# Side-chain edits in a minibinder against a stress responsive A/B barrel domain

The starting design was a 79-residue helical minibinder, modeled against a stress responsive A/B barrel domain from Verrucomicrobiota.

Target sequence: MMLHSVYFWLDPALTEAQHLEFEAGLRALCSIDVVANGRIGIPATTPSRPVTDHSFHHALFLEFQSVDHHNAYQVHPDHDVFVKTFAPWFRTVRVYDTEFAPTV

Starting binder: SNAPPGSPLDKVFAAKLAKLEAELDRLSAEAKALKSLKAKMAVKQKMKDKAEPFLEEAERNGASEEMIIKVAQHAYLFI

The binder's second helix laid L37, K40, M41 and K44 along a helical stretch of the target, from N71 to V75. On its third helix, I69 met target R91, and Q73 met target A87 and P88. Its C-terminal loop set Y76 against target F90 and V93, F78 against target Q74, and I79 among target F8, F82, V83 and F90.

All structures and outcomes here were computed rather than measured, so any statement about binding is a prediction. Each design was made from, and compared with, the best one so far, called the reference.

## L77I

L77I outperformed the starting design in silico and became the reference. In the binder's terminal loop, leucine had only grazed target Q74 and H79. Isoleucine did the same and also brushed target V83. Its β-branched shape may have suited the loop better, but such light contacts explain little.

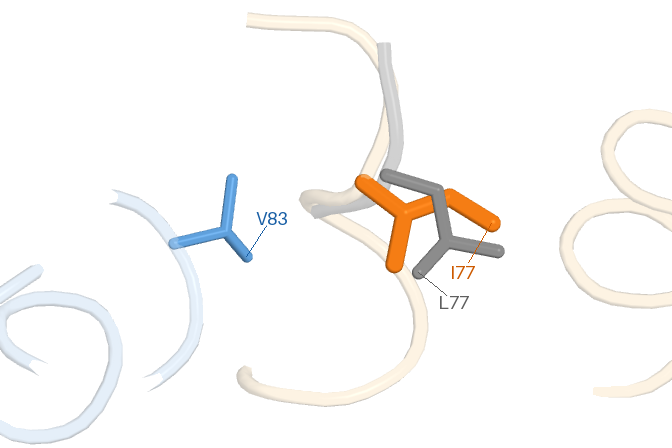
Binder edit L77I beside target V83, with the old side chain in gray, the new one in orange and the target in blue. Dashes in these pictures mark polar contacts in a single prediction; a bond that most other predictions lack is treated as absent in the text.

## K40Y/F78P

K40Y/F78P was computed to be highly unfavorable. Binder K40 had rested against target V75, and binder F78 against target Q74, but the edited design could not be placed reliably. Proline removes the aromatic ring and restricts the backbone, while tyrosine trades a flexible, charged chain for a rigid ring. Either could have been responsible.

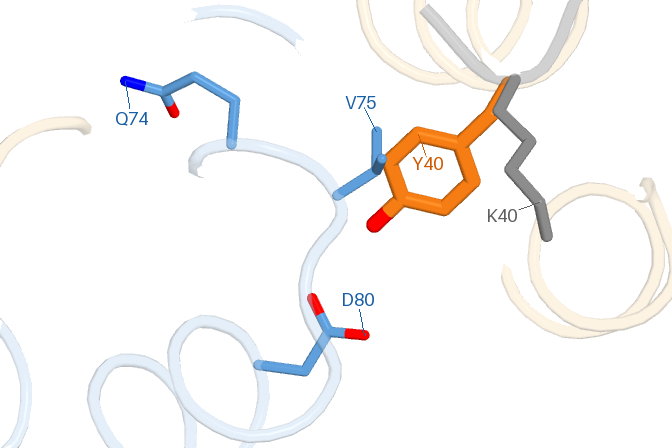
K40Y laid onto the earlier design's pose, near target Q74, V75 and D80.

## I79W

I79W underperformed in silico by a wide margin. In the reference, the binder's last residue nestled among target F8, V83, F90 and V93, and its backbone hydrogen-bonded to target H4, Y73, Q74 and H79. Tryptophan gave no dependable binding arrangement, probably because the indole was too large for this hydrophobic pocket.

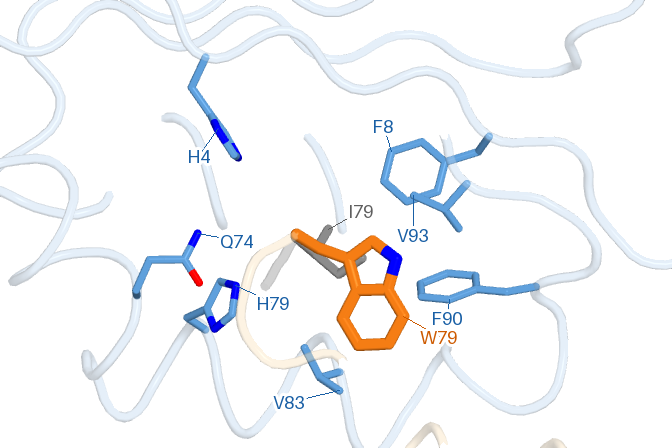
I79W among target H4, F8, Q74, H79, V83, F90 and V93.

## F54L/I79V

Together, F54L/I79V were expected to help greatly, and both were carried forward. Binder position 54, on the second helix, had no lasting contact with the target before or after. Binder V79 leaned on target F8 and F82 and kept the backbone hydrogen bonds to target Y73, Q74 and H79, though not H4. Binder Y76 also picked up target T92.

A smaller terminal side chain may have seated the loop more comfortably, but F54L could have acted through the binder's own fold, so the credit cannot be divided.

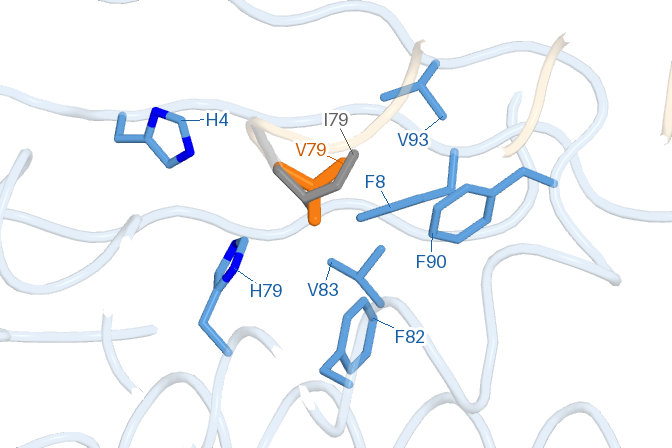
I79V with surrounding target residues, including F8, H79, F82 and F90.

## K44W/Y76V

With K44W/Y76V, the design underperformed badly in silico. Binder K44 had hydrogen-bonded to target H79 and the backbone of target Q74, while binder Y76 had covered target F90, T92 and V93. The new design's placement was too uncertain to read contacts from. Losing the lysine's amino group, the tyrosine's broad face, or both could account for the result.

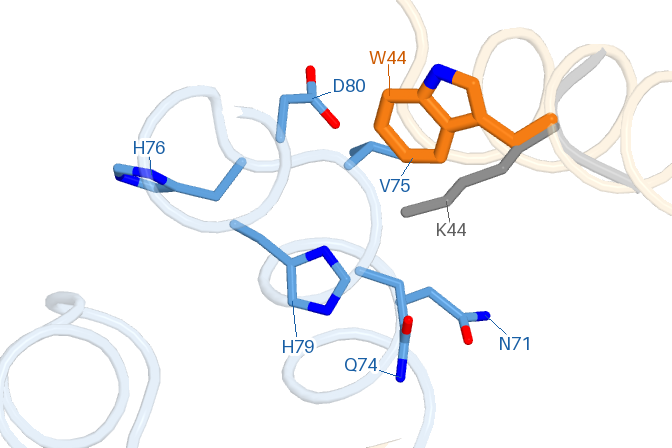
K44W superimposed on the earlier design's pose, with target residues including Q74, V75, H79 and D80.

## Q73V/F78H

Q73V/F78H was expected to hurt considerably. The edited residues kept their partners: target A87 and P88 for binder V73, and target Q74 for binder H78. Elsewhere, binder M41 gained contact with target Q74, and binder Y76 lost target T92. This pair alone could not show which edit was costly.

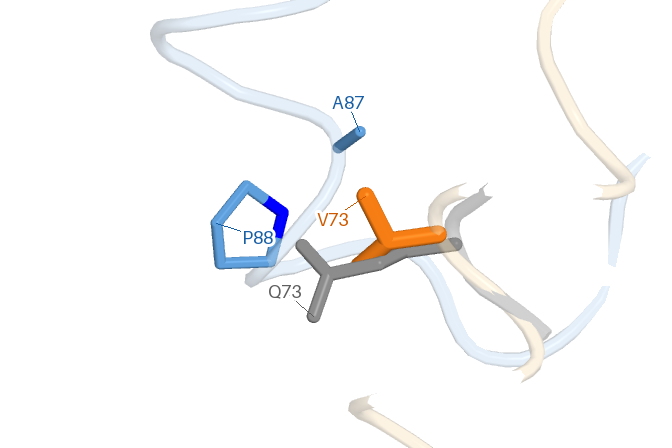
Q73V next to target A87 and P88.

## F78H

On its own, F78H was computed to be strongly unfavorable. Histidine still lay against target Q74 and even added a backbone hydrogen bond to it, while binder M41 reached target Q74 and binder V79 reached target V6.

Those gains do not explain the loss. Perhaps the smaller, more polar ring covered the glutamine less well than phenylalanine did. Because F78H was enough for a large drop, the effect of Q73V remained unknown.

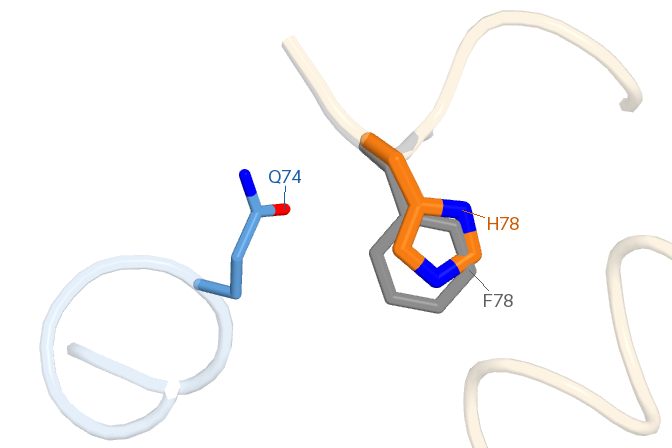
F78H against target Q74.

## F78L/V79L

The F78L/V79L design substantially underperformed the reference in silico. Binder L78 stayed on target Q74. Binder L79 kept the backbone hydrogen bonds, but its side chain met target F90 and V93 in place of F8 and F82. Binder K44 lost its bond to target H79, while binder M41 gained target Q74.

The longer terminal residue may have shifted the loop, or position 78 may have needed its flat ring. Neither edit was tested alone.

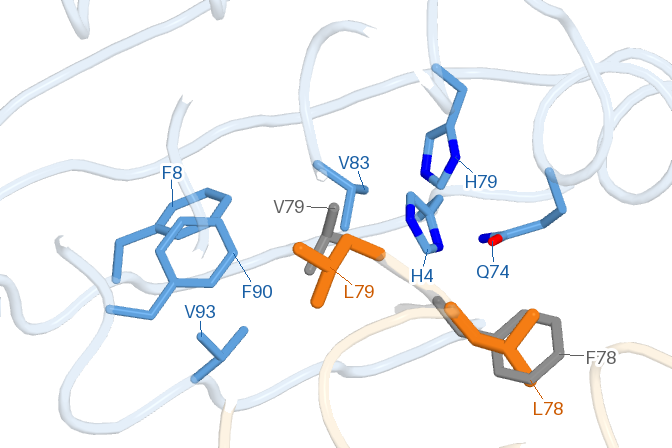
V79L and F78L with target residues including F8, Q74, H79, F90 and V93.

## K44L

K44L was expected to hurt severely. Leucine touched target V75 but could not replace the lysine's hydrogen bonds to target H79 and the Q74 backbone. New contacts from binder L37, M41 and V79, to target V75, Q74 and H79 respectively, did not compensate. This single edit suggests that the site needs a long hydrogen-bond donor more than extra hydrophobic surface.

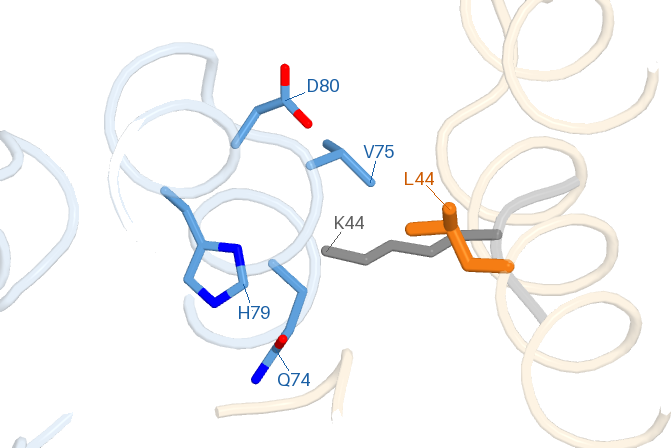
K44L near target Q74, V75, H79 and D80.

## K44F/Q73A

The pairing K44F/Q73A was computed to be very unfavorable, and no trustworthy complex emerged. Phenylalanine cannot donate the hydrogen bonds that binder K44 made, and alanine offers target A87 and P88 less surface than glutamine did. The result agreed with K44L, although Q73A may have contributed.

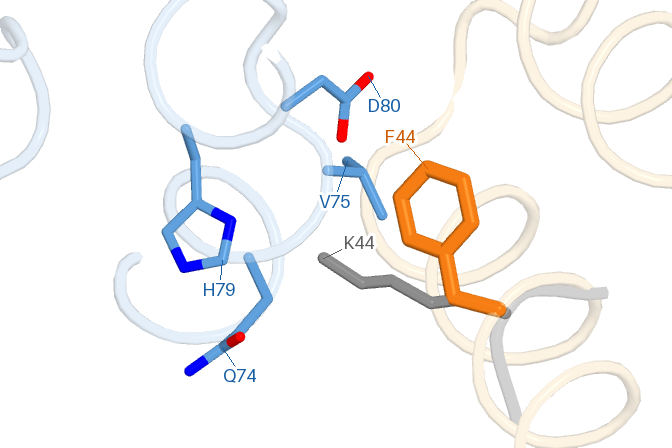
K44F placed on the earlier design's pose, alongside target Q74, V75, H79 and D80.

## L37Y

L37Y underperformed sharply in silico. On the binder's second helix, leucine had fitted against target N71 and A72. Tyrosine kept target A72 but exchanged N71 for V75, and binder M41 gained target Q74. The larger ring may have sat poorly where the binder and target helices come close.

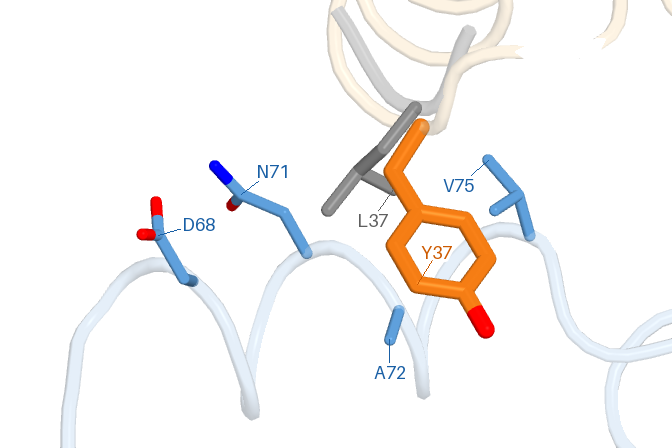
L37Y facing target D68, N71, A72 and V75.

## M41H

M41H was expected to hurt, though less than the preceding edit. Histidine retained the methionine's contacts with target N71 and V75 and added a hydrogen bond to N71, but binder L37 lost touch with that same asparagine. A flexible, nonpolar chain probably filled this space better than a rigid, polar ring.

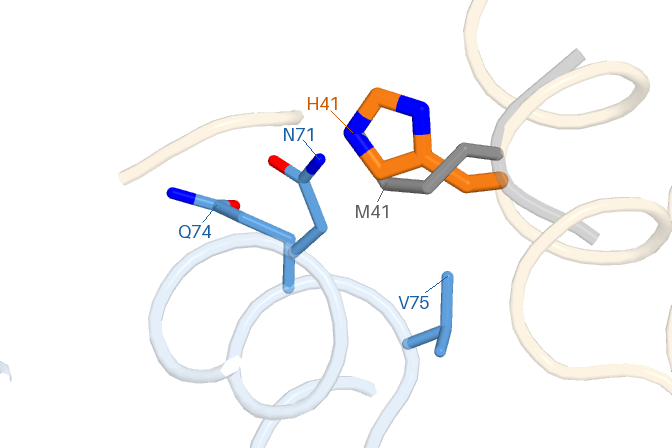
M41H beside target N71, Q74 and V75.

## I77T

I77T was computed to be unfavorable. Like isoleucine, threonine only skimmed target Q74, H79 and V83, and binder M41 gained target Q74, so the contacts gave no clear cause. Taken with L77I, the result suggests that this position benefits from β-branching and hydrophobicity together, since leucine lacks the first and threonine much of the second.

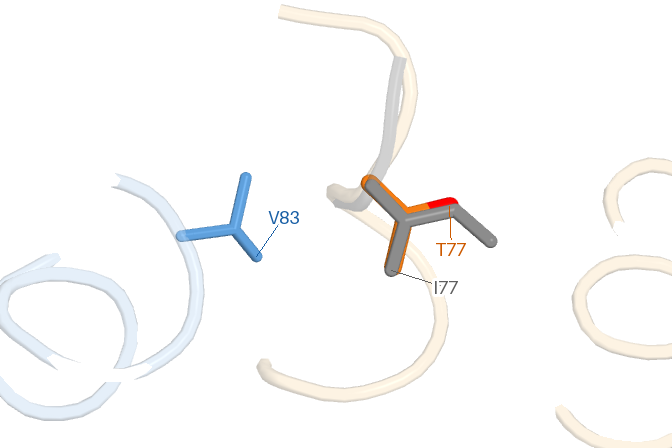
I77T next to target V83.

## L34A

L34A was essentially neutral in silico and was not kept. Neither leucine nor alanine at this binder loop position engaged the target consistently, which would explain why trimming the side chain mattered so little.

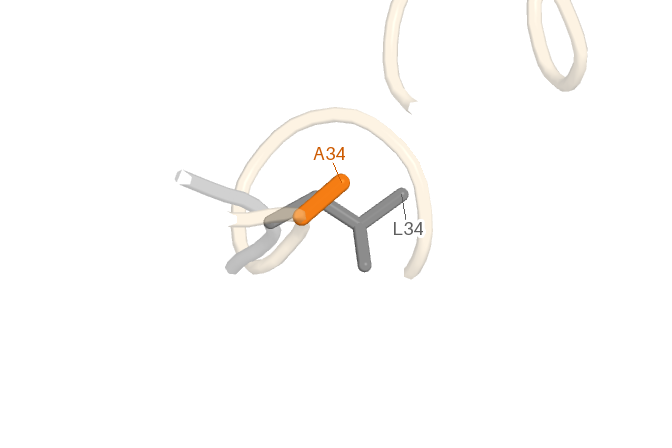
L34A, with no target residue near enough to be drawn.

## A31Y

A31Y outperformed the reference in silico by a large margin and replaced it. Alanine, on the binder's first helix, had made no sustained contact. Tyrosine lay against target V75 and D80 and hydrogen-bonded to D80, a plausible match for a nonpolar ring tipped with a hydroxyl.

Farther away, binder E59 and E65 formed salt bridges with target R91, with E65 also resting against it. Some of the predicted gain may therefore have come from a wider adjustment of the interface.

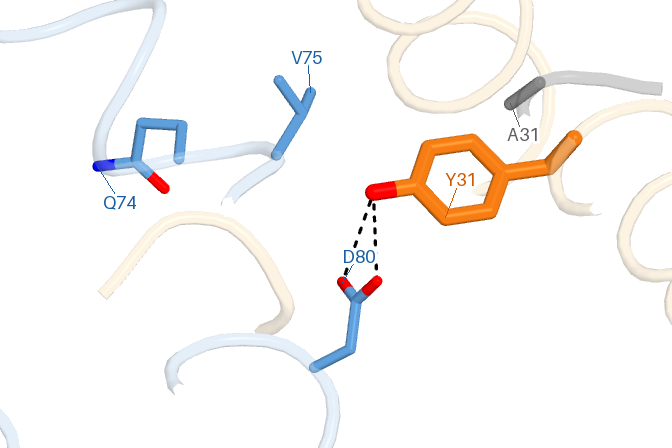
A31Y with target Q74, V75 and D80.

## F78W

F78W performed about as well as the reference in silico and was not carried forward. Tryptophan lay against target Q74 as phenylalanine had, while binder M41 lost contact with target V75. Unlike the neighboring terminal position, this one apparently had room for a larger, mostly nonpolar ring.

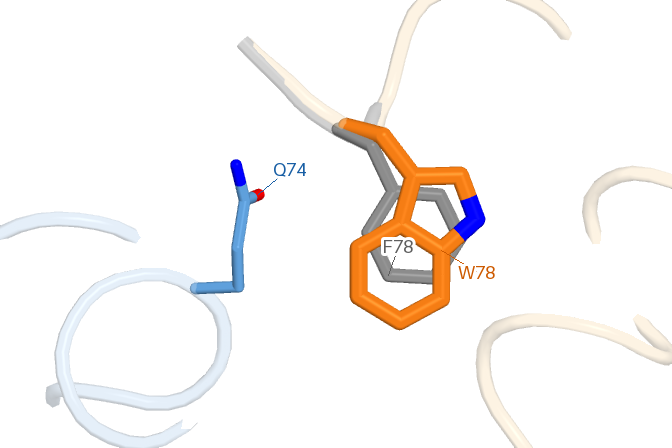
F78W against target Q74.

## The final design: A31Y/F54L/L77I/I79V

The best design overall carried A31Y/F54L/L77I/I79V. It far outperformed the start in silico, and its interface was predicted with confidence.

Final binder: SNAPPGSPLDKVFAAKLAKLEAELDRLSAEYKALKSLKAKMAVKQKMKDKAEPLLEEAERNGASEEMIIKVAQHAYIFV

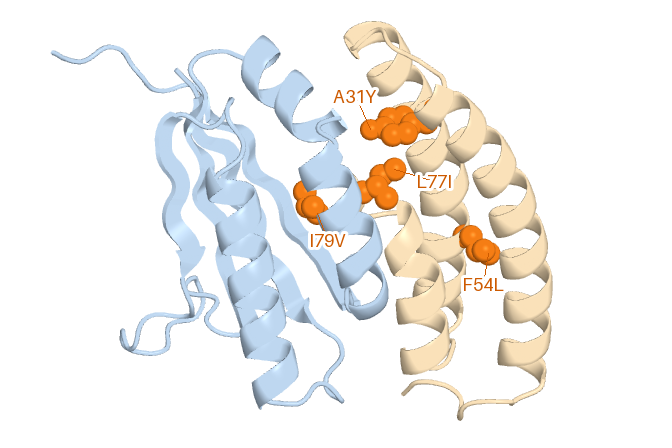
The whole final complex, with the target in pale blue, the binder in pale orange and side chains that differ from the start as orange spheres.

## What this target wants from a binder

The predictions favored a compact hydrophobic residue at binder position 79, tucked among target V6, F8, F82 and F90, with its backbone bonded to target Y73, Q74 and H79. Valine filled that role in the best design, though it arrived together with F54L. Next to it, the models preferred isoleucine at binder position 77 and phenylalanine or tryptophan at 78. Binder Y76 covered target F90, T92 and V93, but was never edited alone.

Along the target's helical face, the favored binder residues were tyrosine at 31 to reach target D80, lysine at 44 to donate hydrogen bonds, and nonpolar L37 and M41 between them. Acidic binder residues at 59 and 65 complemented target R91, although their contribution was untested.

The predictions argued against bulky rings at binder positions 37 and 79, histidine at 41 or 78, threonine at 77, and hydrophobic replacements for K44. An added hydrogen bond did not guarantee a predicted gain: both histidine edits made one and still underperformed in silico.